Designing a nanobody against a type II secretion system F family protein

The target was a type II secretion system F family protein from Vibrionaceae.

Target sequence: MAQLAANKIRYYRWRGVNQGGKKITGVTLGFQEQEVRAQLTEQMIQVKKIKRTNPSTLDKIRNQMKSSDVTAITRQLATMIESGVPIVQALKLMASSHHKAEVRAVLTQVNTQVEAGASLSKALKSSSPLFDNFYCDLVATGEETGYLGQVFVRLATYREKSDAKRCEAMRSEAMRSDAKRCEA

Starting nanobody, numbered sequentially along its chain: QVQLQESGGGLVQAGGSLRLSCAAAGRSFYVLSMGWFRQAPGKEREFVGTMNWLIDKTYYADSVKGRFIISRDNAKNTVYLQMNSLKPEDTAVYYCAARAYDFRRNRSLDYWGQGTQVTVSS

Backbone model:
Amino acid sequence: MAQLAANKIRYYRWRGVNQGGKKITGVTLGFQEQEVRAQLTEQMIQVKKIKRTNPSTLDKIRNQMKSSDVTAITRQLATMIESGVPIVQALKLMASSHHKAEVRAVLTQVNTQVEAGASLSKALKSSSPLFDNFYCDLVATGEETGYLGQVFVRLATYREKSDAKRCEAMRSEAMRSDAKRCEA
Amino acid sequence: QVQLQESGGGLVQAGGSLRLSCAAAGRSFYVLSMGWFRQAPGKEREFVGTMNWLIDKTYYADSVKGRFIISRDNAKNTVYLQMNSLKPEDTAVYYCAARAYDFRRNRSLDYWGQGTQVTVSS
Repeated sequence: MAQLAANKIRYYRWRGVNQGGKKITGVTLGFQEQEVRAQLTEQMIQVKKIKRTNPSTLDKIRNQMKSSDVTAITRQLATMIESGVPIVQALKLMASSHHKAEVRAVLTQVNTQVEAGASLSKALKSSSPLFDNFYCDLVATGEETGYLGQVFVRLATYREKSDAKRCEAMRSEAMRSDAKRCEA
Repeated sequence: QVQLQESGGGLVQAGGSLRLSCAAAGRSFYVLSMGWFRQAPGKEREFVGTMNWLIDKTYYADSVKGRFIISRDNAKNTVYLQMNSLKPEDTAVYYCAARAYDFRRNRSLDYWGQGTQVTVSS
């Protein structure tokens, strides 16, 4: 069943009670209901009801992981790893704080697979198509050599330059149509 | 897609120095490593040294260690070979080699330059 770990992210609507006894509700993205229950339990939420639901079009737009999110994630990982933060801790911190639900779910999946013994490159590749072959090949090099921090710096720098060139091209085009897409 | 352009070869007296350069030119690639090989007349091509571009580590053949220094220009995809304390045995055609990720083919490929002659006279 390891090959099926790259299943589609699903929306889960739930109701529960927090540590203070207050009733709370929410929507959490995950690959499986058991994963979502485990995440909520780790947050000290006693789940009363949970069910899979269909996302609205607005939910998809607000929560969807984009290429620019990968660039920001890559820079944050580079910074934390170069400062001596272990990769598992770095992934947990980012997964707990990111504002997009899909980013949280993807990073949680990556971290779970790494904790289970998968290589970071394979965990990334199986968790989102946004971690493309180039990205994962460079990460694999960092794992093999023991220089993950330097590799993430190189990836972050490369992606930031690539994003800047795409923004410049879009602004040149958008003097004809739409100049604000680069802010995403 | 990637083309390697070498320069800096020539004739030099034993004990002298020479600096080779090699630039990677083209589109849609990312350099992973660059380095140098050499081939003397009648001999097989031999490894001289290489630099891993991701981690800035250099590796040298024993015959040149301590005499040859590999460096790079990050902005230009250019590798240099500073050859010091040259010996007649260093006479060879020096080839630049690179491994680069090719974004059009979506994999890493090896590339070779056309070579530059280095002749060390006594």

All structures and binding outcomes here were computed, and none was checked by experiment.

1. The first step, Ile55→Thr in the binder's CDR2 loop, was predicted to bind better. Isoleucine had rested against the target's Thr145 and Tyr147; the smaller, more polar threonine kept both and added Gln150. Elsewhere, binder Asn52 gained contact with target Thr145 and a hydrogen bond to the Thr141 backbone, while binder Ser108 gained one to target Asp137. The benefit may therefore have come from a wider settling of the interface. This design became the current lead.

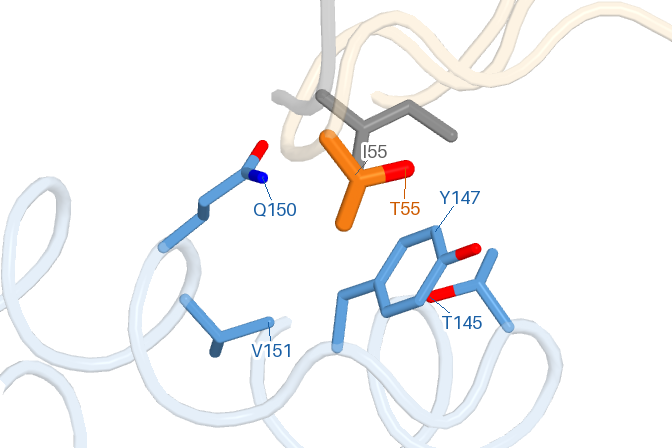
Ile55→Thr beside target Thr145, Tyr147 and Gln150, with the old side chain gray, the new one orange and target residues blue. Dashes in these pictures mark polar contacts in a single prediction; a bond that most other predictions lack is treated as absent in the text.

2. Next door, Leu54→Ile was predicted to bind far more weakly than the current lead. Leucine had nestled among target Leu138, Thr141, Val151 and Arg154, its backbone hydrogen-bonded to that arginine. Isoleucine is similarly hydrophobic but branches closer to the backbone, which may have fitted poorly in this version of the binder. The variant had no reliable placement on the target and was dropped.

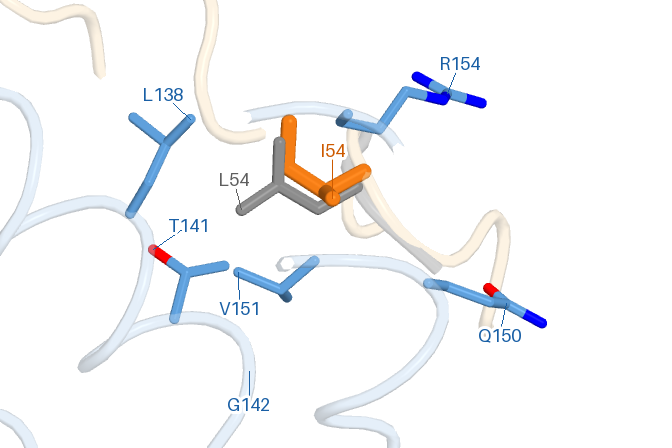
Leu54→Ile among target Leu138, Thr141, Val151 and Arg154.

3. With Asn106→Ser in CDR3, the binder was predicted to bind much worse. Asparagine had only grazed target Asn133, and serine is a shorter residue that is also polar, yet no convincing complex emerged. So faint a contact did not explain so large a loss.

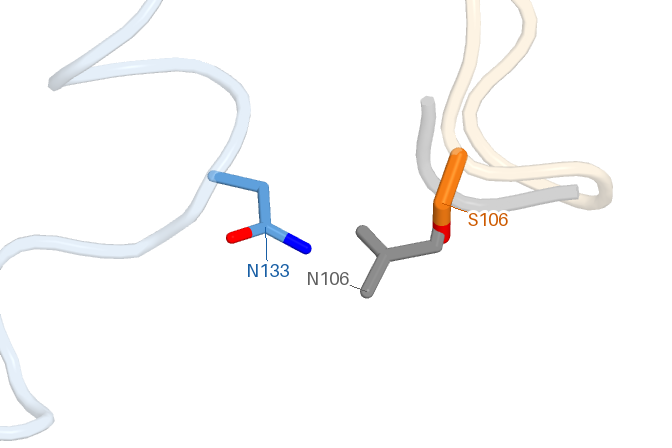
Asn106→Ser near target Asn133.

4. Leu54→Ile + Phe103→Leu, spanning CDR2 and CDR3, was predicted to bind far worse. The binder's Phe103 had lain against target Phe134 and Tyr158, one aromatic ring against two others, and leucine offered less surface for that patch. However, the new contacts were uncertain, and Ile54 alone had already done badly, so the effect of losing the ring remained unclear.

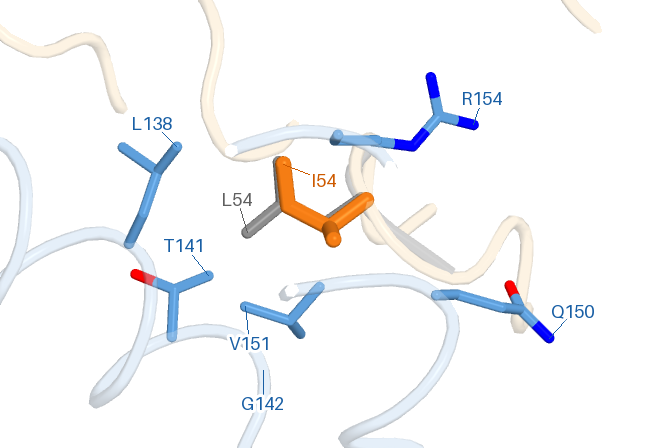
Leu54→Ile, overlaid on the earlier design's pose, with target Leu138, Val151 and Arg154.

5. The combination Leu54→Ile + Thr55→Ile + Asn106→Ser was predicted to bind much more weakly. It joined two individually costly mutations and took away the threonine that had met target Thr145, Tyr147 and Gln150. No dependable binding arrangement appeared, so restoring the original Ile55 did not rescue the other two.

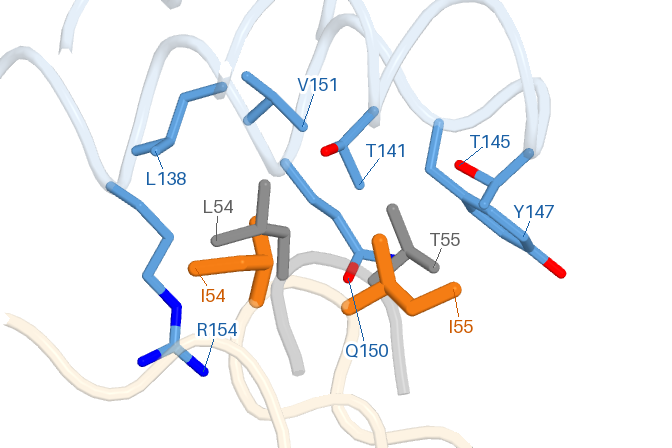
Leu54→Ile + Thr55→Ile with target Leu138, Thr145, Tyr147, Gln150 and Arg154.

6. A binder carrying Leu54→Asn was predicted to bind far worse. Asparagine is close to leucine in size, but its amide needs hydrogen-bond partners, which the side chains of target Leu138 and Val151 cannot supply. The variant could not be placed with confidence, and a plausible inference was that this position needed a hydrophobic side chain.

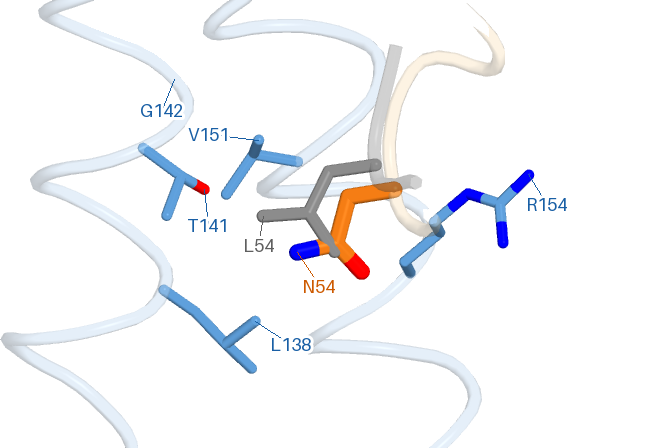
Leu54→Asn among target Leu138, Thr141, Val151 and Arg154.

7. Leu54→Ile + Asn106→Ser was predicted to bind far more weakly. This pair kept the binder's Thr55 while altering both the packing around target Leu138 and the light touch on Asn133. The complex was again poorly defined, which showed that Ile55 had not been needed for the loss in step 5.

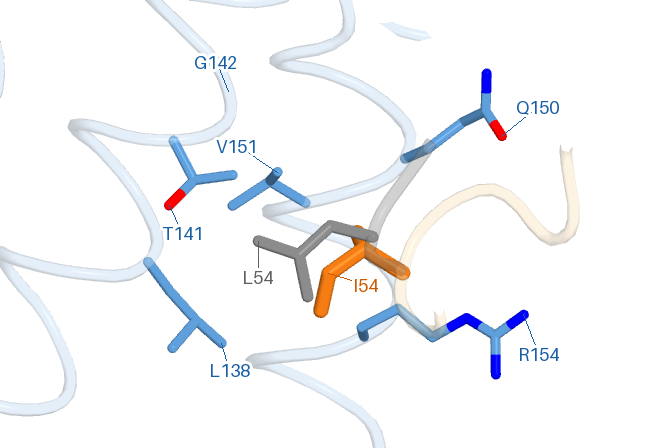
Leu54→Ile with target Leu138, Gln150, Val151 and Arg154.

8. Leu32→Val + Asn52→His, in CDR1 and CDR2, gave a design predicted to bind much worse. Binder Leu32 had touched target Leu138, while binder Asn52 had met Thr145 and hydrogen-bonded to the Thr141 backbone. Valine may have been too short, or the histidine ring too bulky. Without a trustworthy structure or separate tests, neither could be singled out.

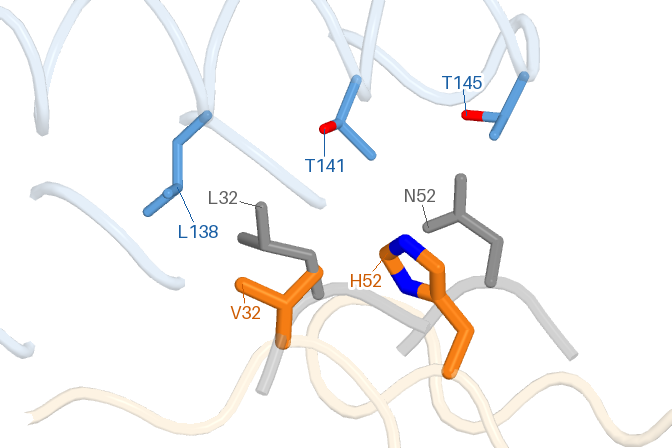
Leu32→Val + Asn52→His near target Leu138, Thr141 and Thr145.

9. After Tyr30→Ser in CDR1, the nanobody was predicted to bind far more weakly. The tyrosine had spanned target Phe134, Leu138 and Tyr158, a hydrophobic patch on helical surface. Serine kept a hydroxyl but lost the ring and its reach, and the binder found no clear resting place. As a single mutation, this pointed fairly directly to the value of that large side chain.

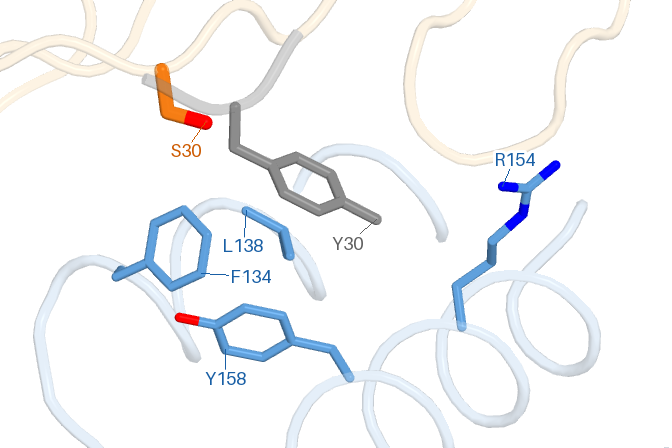
Tyr30→Ser facing target Phe134, Leu138 and Tyr158.

10. Asp56→Leu + Ser108→Ala was predicted to bind far worse. In the binder's CDR2, Asp56 had formed a salt bridge with target Arg154, and in CDR3, Ser108 had hydrogen-bonded to target Asp137. Neither nonpolar replacement could make such a bond, and the modelled complex was unreliable. Losing the charge pair was a plausible cause, although this step did not isolate it.

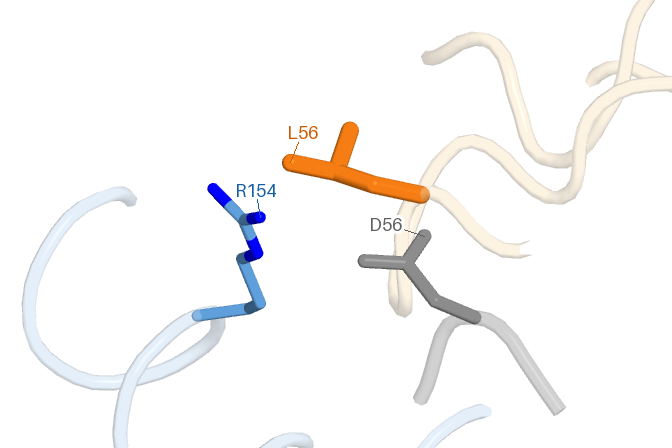
Asp56→Leu beside target Arg154.

11. The CDR3 pair Tyr101→Asp + Phe103→Leu was predicted to bind much more weakly. Binder Tyr101 had lain along target Asn133, Phe134 and Asp137, with a hydrogen bond to the Phe134 backbone. The mutations stripped two rings from around Phe134 and may have brought a negative charge close to Asp137. That repulsion remained a guess, since the variant's position was unresolved.

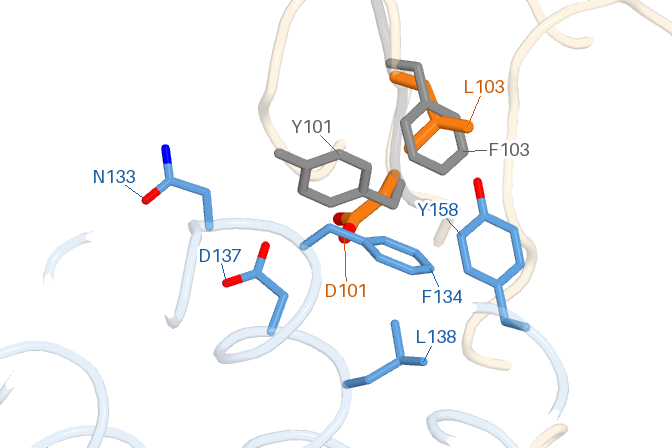
Tyr101→Asp + Phe103→Leu, overlaid on the earlier design's pose, with target Phe134, Asp137 and Tyr158.

12. With Asn52→Leu + Ser108→Asn, the design was predicted to bind far worse. Leucine's side chain could not replace the hydrogen bond to the backbone of target Thr141, and asparagine would have presented a longer polar group to target Asp137 than serine had. Either could have disturbed the fit, but there was no credible complex to show how.

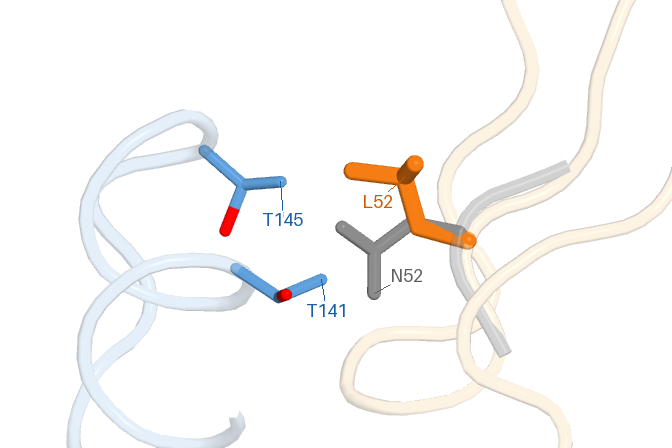
Asn52→Leu, overlaid on the earlier design's pose, near target Thr141 and Thr145.

13. Leu32→Met + Tyr101→Trp was predicted to bind worse, though by less than the preceding variants. Methionine stayed hydrophobic at the position that had met target Leu138, and tryptophan stayed aromatic at the one beside Phe134. Keeping that chemistry may have softened the loss, but the binding geometry was still doubtful. The current lead still carried only Ile55→Thr.

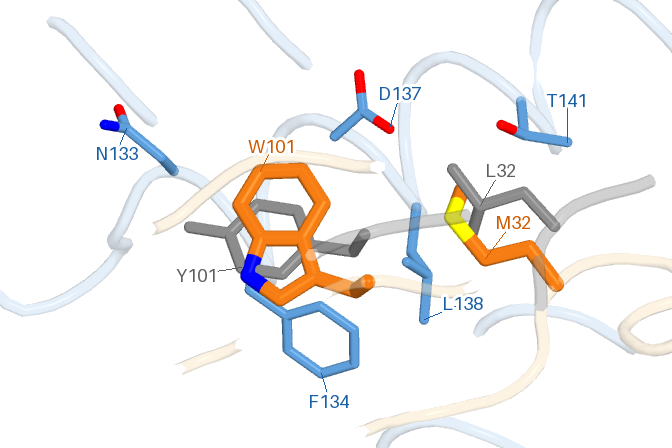
Leu32→Met + Tyr101→Trp with target Asn133, Phe134, Asp137 and Leu138.

14. Leu54→Ile + Phe103→Leu + Asn106→Ser was predicted to bind more tightly and became the current lead. Binder Ile54 traded target Thr141 for Gln150, keeping Leu138, Val151 and Arg154 along with the backbone hydrogen bond. Binder Leu103 held target Phe134 but let go of Tyr158, and Ser106 settled against target Asn133. Binder Tyr101 gained a hydrogen bond to target Asp137, whereas Tyr30 and Leu32 lost target Leu138, and Asn52 lost its bond to target Thr141. Every subset tried earlier had fared far worse, so the three mutations probably worked together, perhaps by letting the loops sit a little differently.

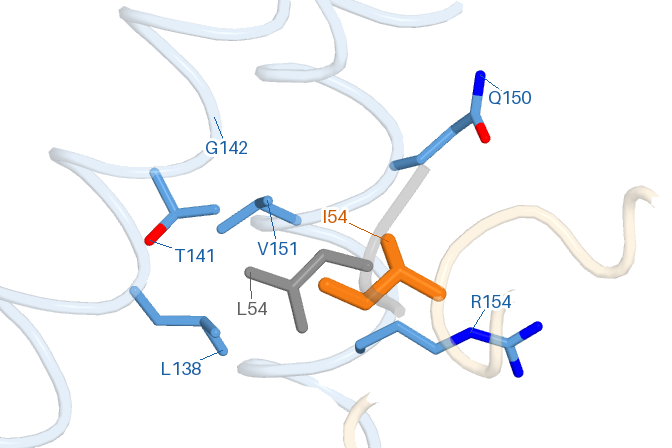
Leu54→Ile amid target Leu138, Thr141, Gln150, Val151 and Arg154.

15. On this new background, Thr55→Leu was predicted to bind far more weakly. Threonine had been touching target Tyr147 and Gln150, and the leucine variant gave no well-defined complex. Hydrophobicity alone seemed an unlikely cause, because isoleucine had occupied this position at the start. Shape was more plausible: threonine and isoleucine both branch at the first side-chain carbon, while leucine branches farther out.

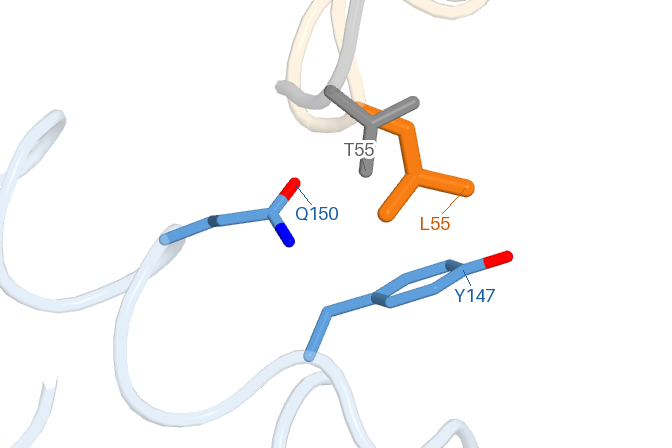
Thr55→Leu, overlaid on the earlier design's pose, beside target Tyr147 and Gln150.

16. Ile54→Glu + Tyr59→Arg, both in CDR2, yielded a binder predicted to bind much worse. Tyr59 had made no lasting contact with the target, whereas Ile54 had sat against its Leu138 and Val151. Burying a charge there may have cost more than nearby target Arg154 could repay, in keeping with step 6. The placement was uncertain, though, and Arg59 could also have contributed.

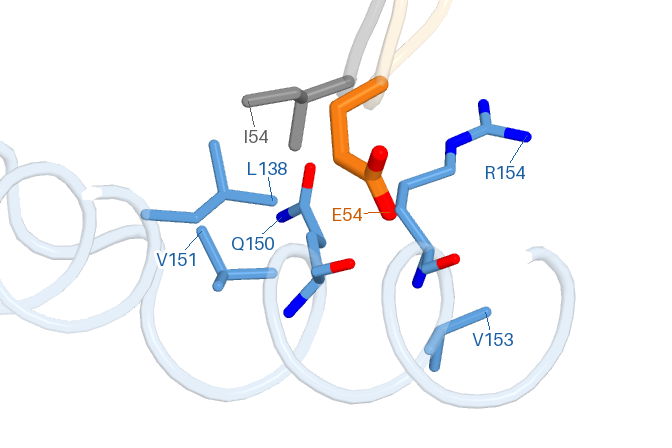
Ile54→Glu, overlaid on the earlier design's pose, among target Leu138, Gln150, Val151 and Arg154.

17. Ser28→Asp + Thr55→Ile + Ser108→Ala was predicted to bind about as well as the current lead, which was retained. Isoleucine met the same target residues as threonine, Tyr147 and Gln150. Binder positions 28, in CDR1, and 108 had no persistent contact before or after. The earlier bond from Ser108 to target Asp137 was already absent, which may explain why alanine was tolerated.

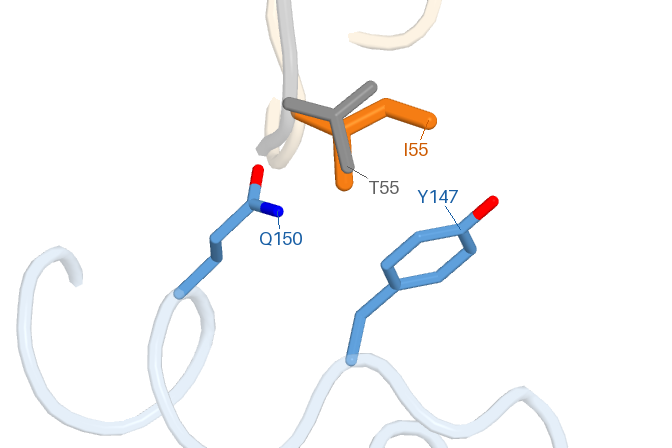
Thr55→Ile beside target Tyr147 and Gln150.

18. Asn52→Asp + Thr55→Ile was predicted to bind better, and both mutations were kept. Binder Ile55 preserved the contacts with target Tyr147 and Gln150, while position 52 made no consistent contact as either asparagine or aspartate. The contacts thus did not explain the gain. The added charge might have influenced the loop's shape or its attraction to the target, but Asp52 was never tested alone.

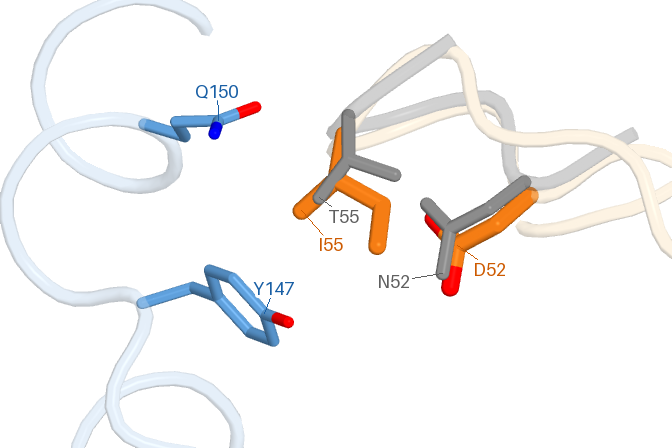
Asn52→Asp + Thr55→Ile with target Tyr147 and Gln150.

The best design overall came from step 18. It carried Asn52→Asp + Leu54→Ile + Phe103→Leu + Asn106→Ser, with position 55 back at its original isoleucine. It was predicted to bind far more tightly than the starting nanobody, with moderate confidence in the modelled interface.

Final sequence: QVQLQESGGGLVQAGGSLRLSCAAAGRSFYVLSMGWFRQAPGKEREFVGTMDWIIDKTYYADSVKGRFIISRDNAKNTVYLQMNSLKPEDTAVYYCAARAYDLRRSRSLDYWGQGTQVTVSS

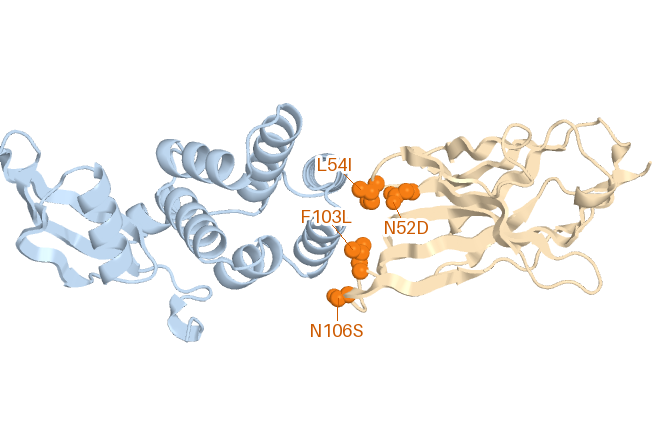
The whole final complex, with the target pale blue, the binder pale orange and side chains that differ from the start as orange spheres.

What did this target want from a binder? Around its Phe134 and Tyr158, the predictions favored aromatic and hydrophobic cover. Binder Tyr30 met both rings, Leu103 touched Phe134, and Tyr101 combined packing there with a hydrogen bond to target Asp137. Nearby, the binder's small, polar Ser106 hydrogen-bonded to target Asn133.

Around target Val151 and Arg154, the predictions favored a hydrophobic residue at binder position 54, followed at 55 by threonine or isoleucine against target Tyr147 and Gln150. Arg154 was held by the binder's backbone at Trp53 and Ile54 and by a salt bridge from Asp56, whose negative charge may also have offset the nearby framework Arg72. Aspartate at 52 was favored together with Ile55, without a direct contact of its own.

The predictions argued against shrinking Tyr30 to serine, making position 54 polar or placing leucine at 55, and, less directly, against replacing Asp56 or Tyr101. They favored Ile54, Leu103 and Ser106 as a set, since every variant that took only some of the three was predicted to bind far worse.